Client: The target is a DUF6950 domain-containing protein from Enterobacteriaceae: MLKTRLITDYINSLIGQEFVQGENDCNIIACKIIDILAGTDLYNSLYKKYSTKEEGLKICKELSGYTNILQPIKKHFKLVTDDLQDGDLLVTAHKLGNRKYYSVVPHYSGYGLVEEDGIWMTIPVSDIDYEQVYRFGGE

The starting minibinder is: MTDEELRDLFRQFIRAVFAAQRLISIALARRRRGEPTDGDDEIEERLASALEYAAKAEDLVDDEEDREFFRRFYEQFYRQYREVRRRRRR

Folding the sequences together gives this model.
């Protein structure tokens, strides 16, 4: 159960903490979870390398090789439509001006990790709006 | 224990953890806004349930790293549980 323990410990460490762009925003969190599941090194490439969303969007390709978080998600995860499972990533597309970016909510045991009023908390997935679900494909 | 039974044990426990942590996070947010926090009864109940589950899970699992995981969460939640009970005695 190593991967489950690592992800649970990480999510638990975030609950109740303040949102800090570049340290624990949803893309940084997604990077950590992808790293745990797929054995990549995305988190270290981006952690504390930016402090605003605009800055992150400008530099993420140079630092990580990807222009958005959906690219590494699609590399290691499959789009699914069945019942949610632990480790699934809930994805929604958004716009910032003319740029498209993605929010990602990790799902574990019927809860998703979301930011509310600057604080990370777990919310039942029935209360979360999302467009697509990605599941680790086991590479 | 089968691998599926072990996964289900972890899933049920993590659900209990996140349910308790959700209520704690809501209470923290309300305190930051200067609002009353009158949910300590439910927080205590959720923490007691999570503690009971962690103790049972620790007894059922064979792997020492898995056992240590449940032990660590038990210790964390026990401290929170005592704190909530202390507040309620006021």
């Amino acid at each position: 159960m190593l991967k489950t323990r690592l992800i649970t410990d990480y999510i638990n460490s975030l609950i109740g903490q303040e949102f800090v762009q570049g340290e624990n925003d949803c893309n940084i969190i997604a990077c950590k979870i992808i790293d745990i599941l797929a054995g990549t090194d995305l988190y270290n490439s981006l952690y504390k390398k930016y402090s605003t969303k605009e800055e992150g969007l400008k530099i993420c390709k140079e630092l990580s090789g990807y222009t958005n978080i959906l690219q590494p998600i699609k590399k290691h995860f499959k789009l699914v439509t069945d019942d949610l499972q632990d480790g699934d990533l809930l994805v929604t597309a958004h716009k910032l001006g003319n740029r498209k970016y993605y929010s990602v909510v990790p799902h574990y045991s019927g809860y998703g990790l979301v930011e509310e009023d600057g604080i990370w908390m777990t919310i039942p997935v029935s209360d979360i709006d999302y467009e697509q679900v990605y599941r680790f494909g086991g590479e | 224990m089968t691998d599926e039974e072990l996964r289900d044990l972890f899933r049920q426990f993590i659900r209990a953890v996140f349910a308790a942590q959700r209520l704690i996070s809501i209470a923290l947010a309300r305190r930051r806004r200067g609002e009353p926090t009158d949910g300590d009864d439910e927080i205590e109940e959720r923490l007691a349930s999570a503690l009971e589950y962690a103790a049972k899970a620790e007894d059922l699992v064979d792997d020492e790293e898995d056992r240590e995981f449940f032990r660590r969460f038990y210790e964390q939640f026990y401290r929170q549980y005592r704190e909530v009970r202390r507040r309620r005695r006021r």

All structures and binding effects discussed here are computed predictions, not experimental measurements.

What does F18H do? Binder Phe18 lies against target Ile11, Ile15, Tyr111 and Thr122, with a backbone hydrogen bond to Thr122.

Consultant: It ranks far worse than the starting design, our template, and no reliable complex emerges. Histidine keeps a ring but is probably too polar for this largely hydrophobic patch.

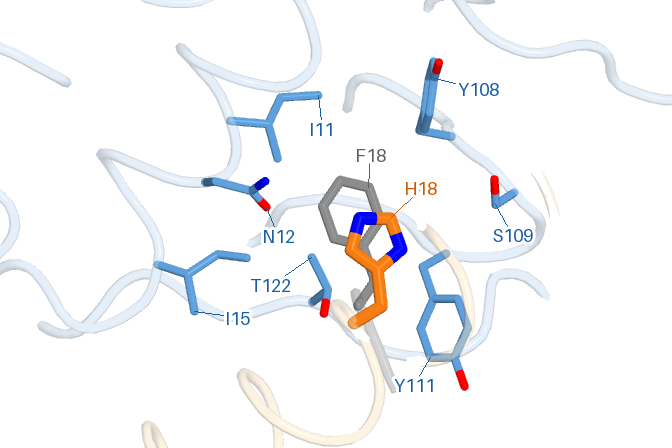
F18H near target Ile11, Ile15, Tyr111 and Thr122, with the old side chain gray, the new one orange and target residues blue. Throughout, dashed lines are the polar contacts of just the one model drawn; the text counts only contacts that most of the models share.

Client: And F18L, at the same patch?

Consultant: Predicted affinity falls. Leucine retains target Tyr111, Thr122 and the hydrogen bond, and adds Tyr108, but loses Ile11 and Ile15. It seems suitably greasy, yet too small to span the patch.

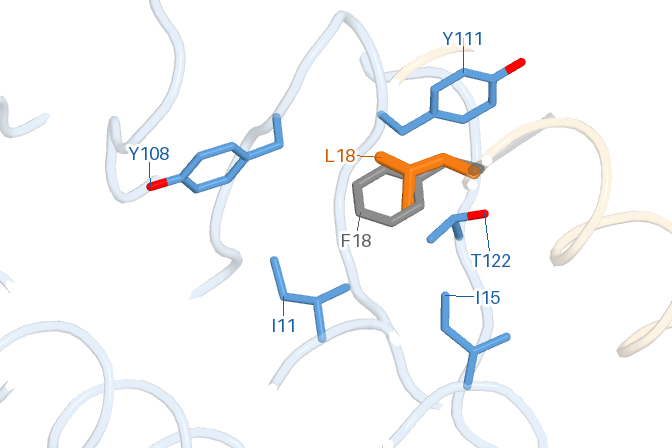
F18L with target Ile11, Ile15, Tyr108, Tyr111 and Thr122.

Client: What about F69L? Phe69, on the binder's third helix, rests against target Arg5, Thr8 and Asp9.

Consultant: It is predicted to weaken binding greatly, leaving the binder's placement uncertain. The flat ring may cover this stretch of target helix in a way that branched leucine cannot.

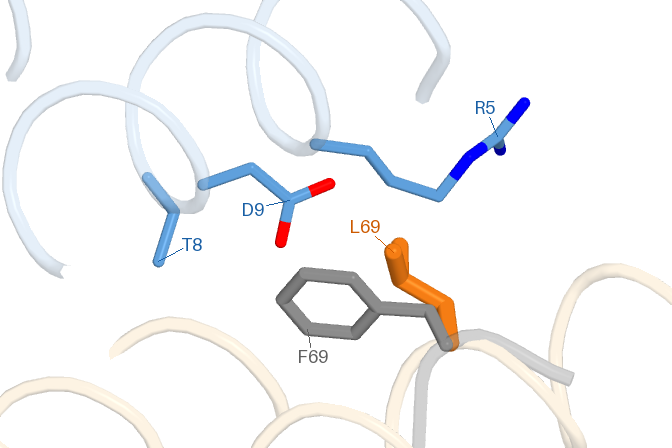
F69L overlaid on the template's pose, beside target Arg5, Thr8 and Asp9.

Client: How does F10G + I14T + R15G fare? On the binder's first helix, Phe10 touches target Met1, Thr4 and Arg5; Ile14 touches Thr8, Tyr108 and Ser109; and Arg15 hydrogen-bonds to Ser109's backbone.

Consultant: It scores far below the template, without a dependable docking arrangement. The edits strip away packing surface, and glycines may loosen the helix, but the blame cannot be divided.

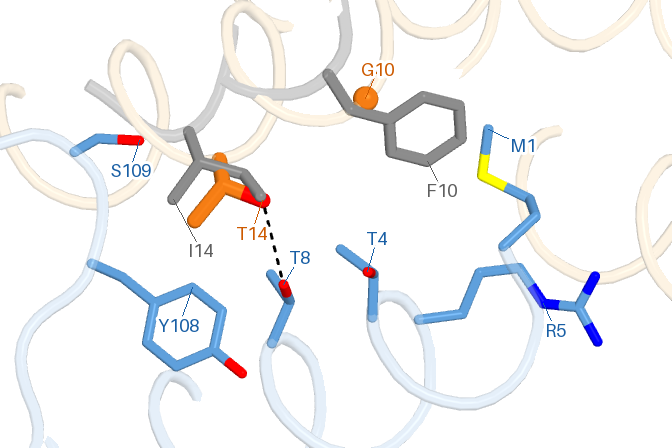
F10G and I14T with target Met1, Thr4, Arg5, Thr8, Tyr108 and Ser109.

Client: And F10Y + R11Q + R72Y? Besides Phe10, this changes binder Arg11, which touches target Ser109 and makes a backbone hydrogen bond with it, and binder Arg72, which forms a salt bridge with target Asp9.

Consultant: The predicted effect is strongly negative, and the interface is unresolved. Losing the charge pair could contribute, as could having to accommodate a hydroxyl at position 10.

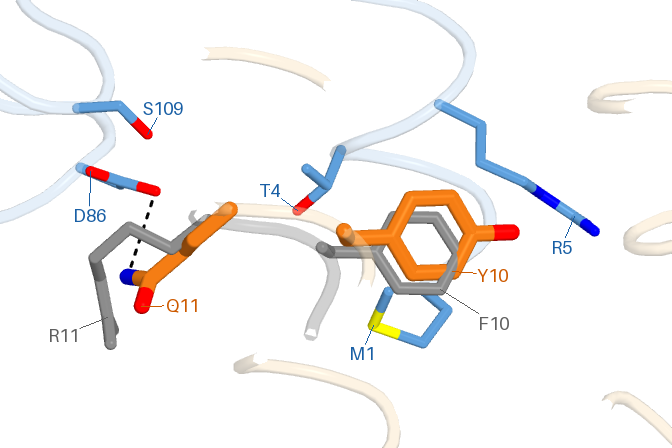
F10Y and R11Q near target Met1, Thr4, Arg5, Asp86 and Ser109.

Client: What of F10N + I14E + R22M? Binder Phe10 and Ile14 lie along the target's N-terminal helix, while binder Arg22 meets target Thr122 and Pro124.

Consultant: This variant ranks far worse, with no trustworthy binding geometry. Making two hydrophobic contact residues polar is a plausible cause, though methionine's own effect is unknown.

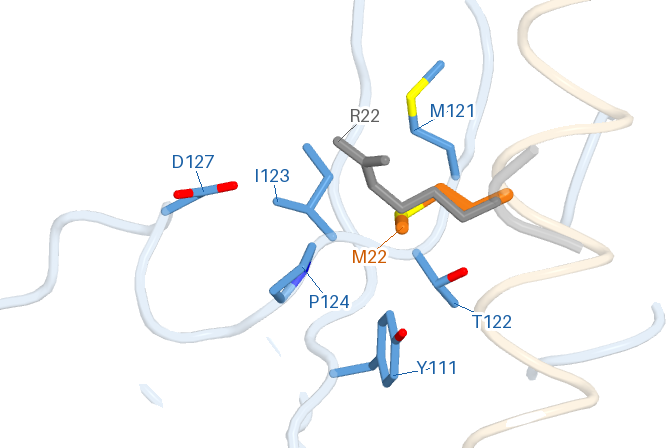
R22M superimposed on the template's pose, near target Tyr111, Thr122 and Pro124.

Client: What happens with F18Q, replacing the ring that reaches target Ile11 and Ile15?

Consultant: Predicted affinity falls sharply, and the binder cannot be placed with confidence. Burying an amide here probably costs hydrogen bonds to water that the patch cannot replace.

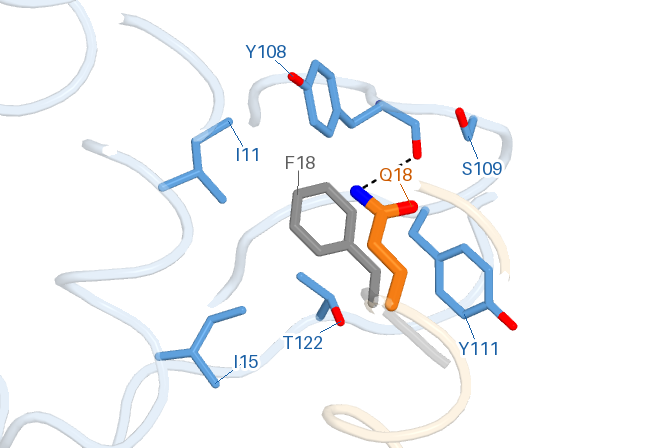
F18Q among target Ile11, Ile15, Tyr108, Tyr111 and Thr122.

Client: And S25T? Ser25, farther along the binder's first helix, touches target Met121.

Consultant: It ranks better and becomes the template. Threonine keeps that contact and also reaches target Gly16. Its extra methyl group may fill a little space while preserving the hydroxyl.

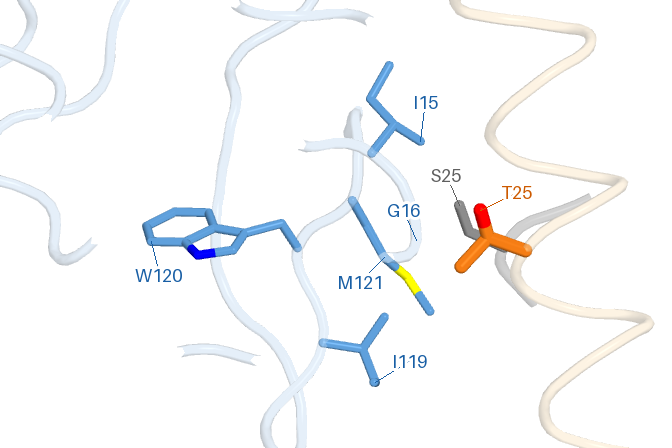
S25T beside target Ile15, Gly16, Ile119, Trp120 and Met121.

Client: How about F10L + R11Y + F18I? These binder positions face target Met1 and Arg5, Ser109, and the Ile11 patch, respectively.

Consultant: It scores far below the new template and yields no convincing complex. Trading both rings for smaller side chains likely leaves gaps, although the added tyrosine could also interfere.

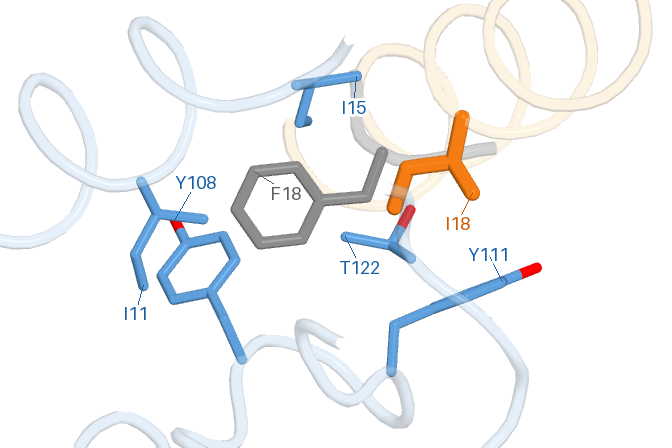
F18I with target Ile11, Ile15, Tyr108, Tyr111 and Thr122.

Client: And I14Q + F18V + A19I? Binder Ile14 sits against target Thr8, binder Phe18 fills its hydrophobic patch, and binder Ala19 just grazes target Tyr111.

Consultant: Binding is predicted to weaken greatly, and the new contacts are uncertain. Valine is even smaller than leucine at position 18, so lost packing is plausible, but the other edits may share responsibility.

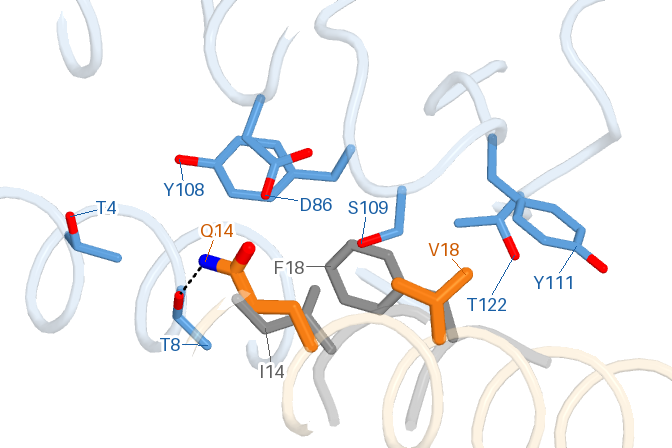
F18V and I14Q near target Thr8, Tyr108, Ser109, Tyr111 and Thr122.

Client: What does R22F do? In the current template, binder Arg22 hydrogen-bonds to the backbone of target Thr122.

Consultant: The predicted effect is negative. The ring lies against target Tyr111, Thr122, Ile123 and Pro124, but the hydrogen bond goes, as does binder Arg11's packing against target Ser109. Apparently the new surface does not repay those losses.

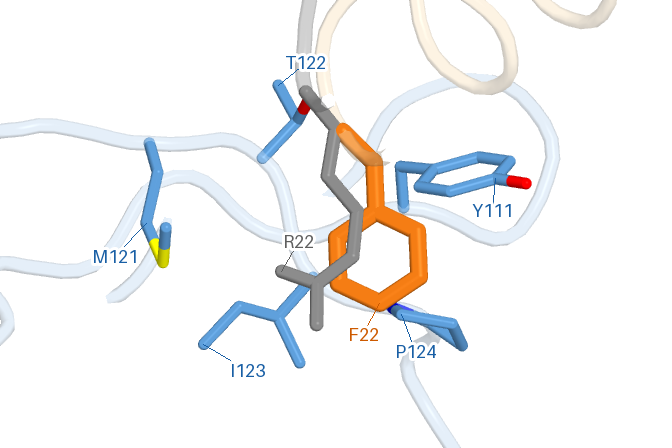
R22F with target Tyr111, Met121, Thr122, Ile123 and Pro124.

Client: And A16G + R22F + A29L? Binder Arg22 has that same hydrogen bond, while binder Ala16 and Ala29 make no consistent target contact.

Consultant: This variant scores above the template and replaces it, carrying all three edits forward. Binder Phe22 covers target Tyr111 and Met121 through Pro124, binder Leu29 reaches target Ile119, and binder Gly16 stays out of the interface. Binder Phe18 adds target Tyr108, and binder Arg32 gains target Ile119 and a salt bridge with Glu18. Some packing against target Ser109 is lost, along with binder Gln21's hydrogen bond to target Asn12.

Since R22F alone ranks worse, one or both companion edits matter. Leucine extending the hydrophobic contact along the target's strand is a reasonable explanation, but its effect is not separated from glycine's.

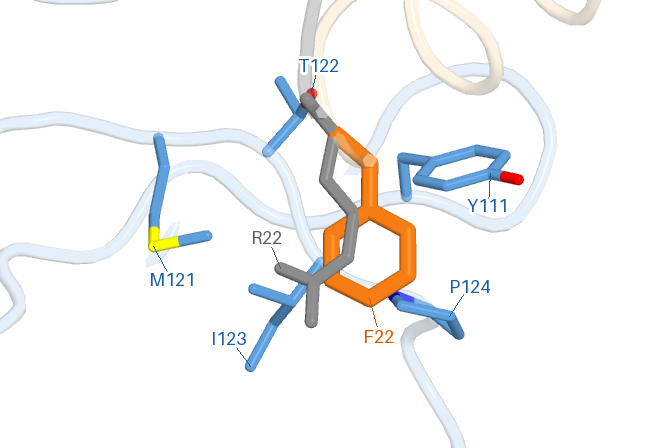
R22F in the combined variant, with target Tyr111 and Met121 through Pro124.

Client: What about F10M? Binder Phe10 now contacts target Met1 and Arg5.

Consultant: Predicted affinity falls steeply. Methionine touches the same residues, so the local contacts do not explain the drop. Among the shifts elsewhere, binder Phe18 loses target Tyr108, binder Phe22 loses Tyr111, and binder Asp66 loses Met1. Perhaps the rigid ring helps seat the whole binder.

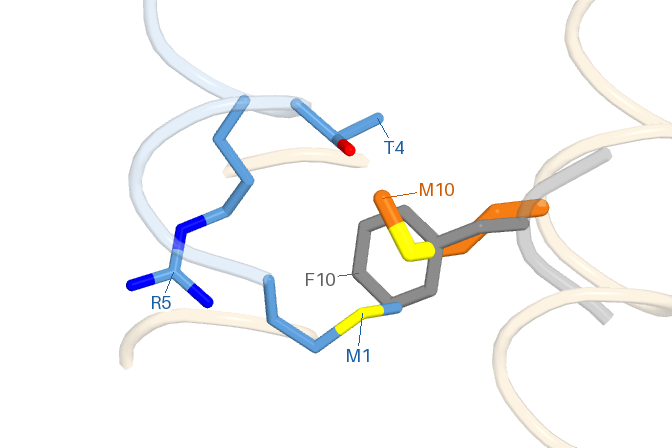
F10M beside target Met1, Thr4 and Arg5.

Client: And F10L + R15F + F69I? Binder Phe10 and Phe69 both touch target Arg5, and binder Arg15 leans on target Ser109.

Consultant: It ranks far worse, with no credible bound arrangement. Removing both rings from the target's N-terminal helix is a likely cause, consistent with the single edits there. The part played by R15F is unclear.

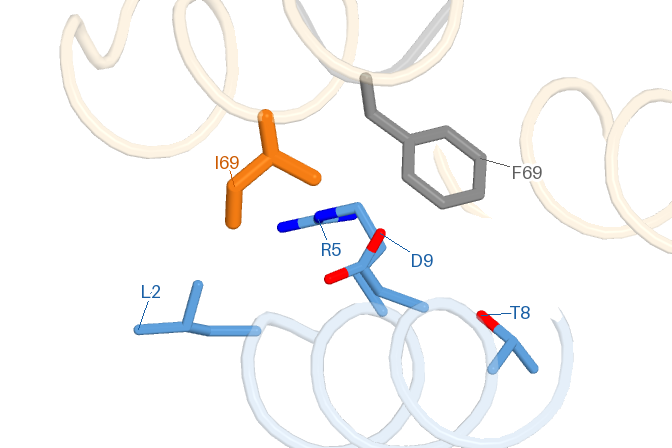
F69I near target Leu2, Arg5, Thr8 and Asp9.

Client: How does F18M + L29R + R72K compare? Binder Phe18 occupies the hydrophobic patch, binder Leu29 touches target Ile119, and binder Arg72 pairs with target Asp9.

Consultant: The predicted effect is strongly negative, and the binder's position is unsettled. Lysine preserves the charge, so losing the ring or putting arginine against a hydrophobic residue seems more suspect, though neither is isolated.

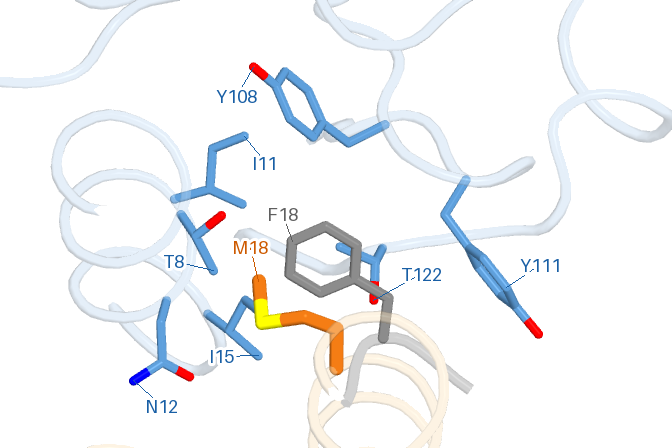
F18M laid over the template's pose, with target Ile11, Ile15, Tyr108, Tyr111 and Thr122.

Client: And L6I + F10E + D63Q? Binder Leu6 touches target Met1, binder Phe10 touches Met1 and Arg5, and Asp63, in a binder loop, only brushes Arg5.

Consultant: It scores far below the template. Binder Glu10 forms a salt bridge with target Arg5, which binder Ile6 scarcely reaches, and binder Gln63 has no stable partner. Target Met1 loses its packing against binder positions 6, 7, 10 and 66. The new charge pair probably cannot compensate for uncovering it.

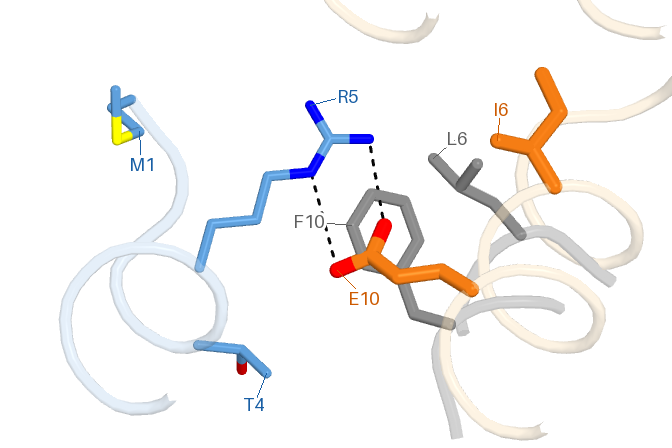
F10E and L6I with target Met1, Thr4 and Arg5.

Client: Which design is best overall?

Consultant: The one carrying A16G + R22F + S25T + A29L, which ranks better than the start and has a confidently predicted interface. Its sequence is: MTDEELRDLFRQFIRGVFAAQFLITIALLRRRRGEPTDGDDEIEERLASALEYAAKAEDLVDDEEDREFFRRFYEQFYRQYREVRRRRRR

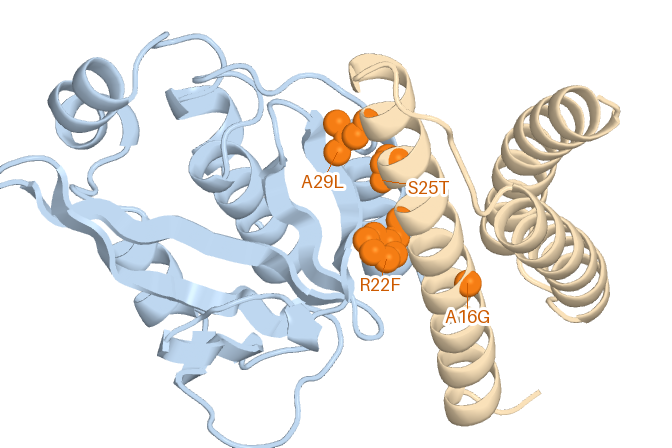
The final complex, with the target pale blue, the binder pale orange and side chains that differ from the start as orange spheres.

Client: What does this target want from a binder?

Consultant: The predictions favor phenylalanine at three binder positions: 10 against target Met1 and Arg5; 18 across target Ile11, Ile15, Tyr108, Tyr111 and Thr122; and 69 along target Arg5, Thr8 and Asp9. At each, even a hydrophobic replacement ranks worse on its own.

They also favor more packing along the target strand from Ile119 to Pro124. Threonine at binder position 25 helps by itself, whereas Phe22 appears in a better design only alongside Leu29 and Gly16. The best design retains binder Ile14 against target Thr8, and salt bridges from binder Asp66 and Arg72 to target Arg5 and Asp9, though no single edit establishes their worth.

By these predictions, avoid shrinking the three aromatic anchors or making them polar, and do not assume that an added contact or salt bridge repays what it displaces.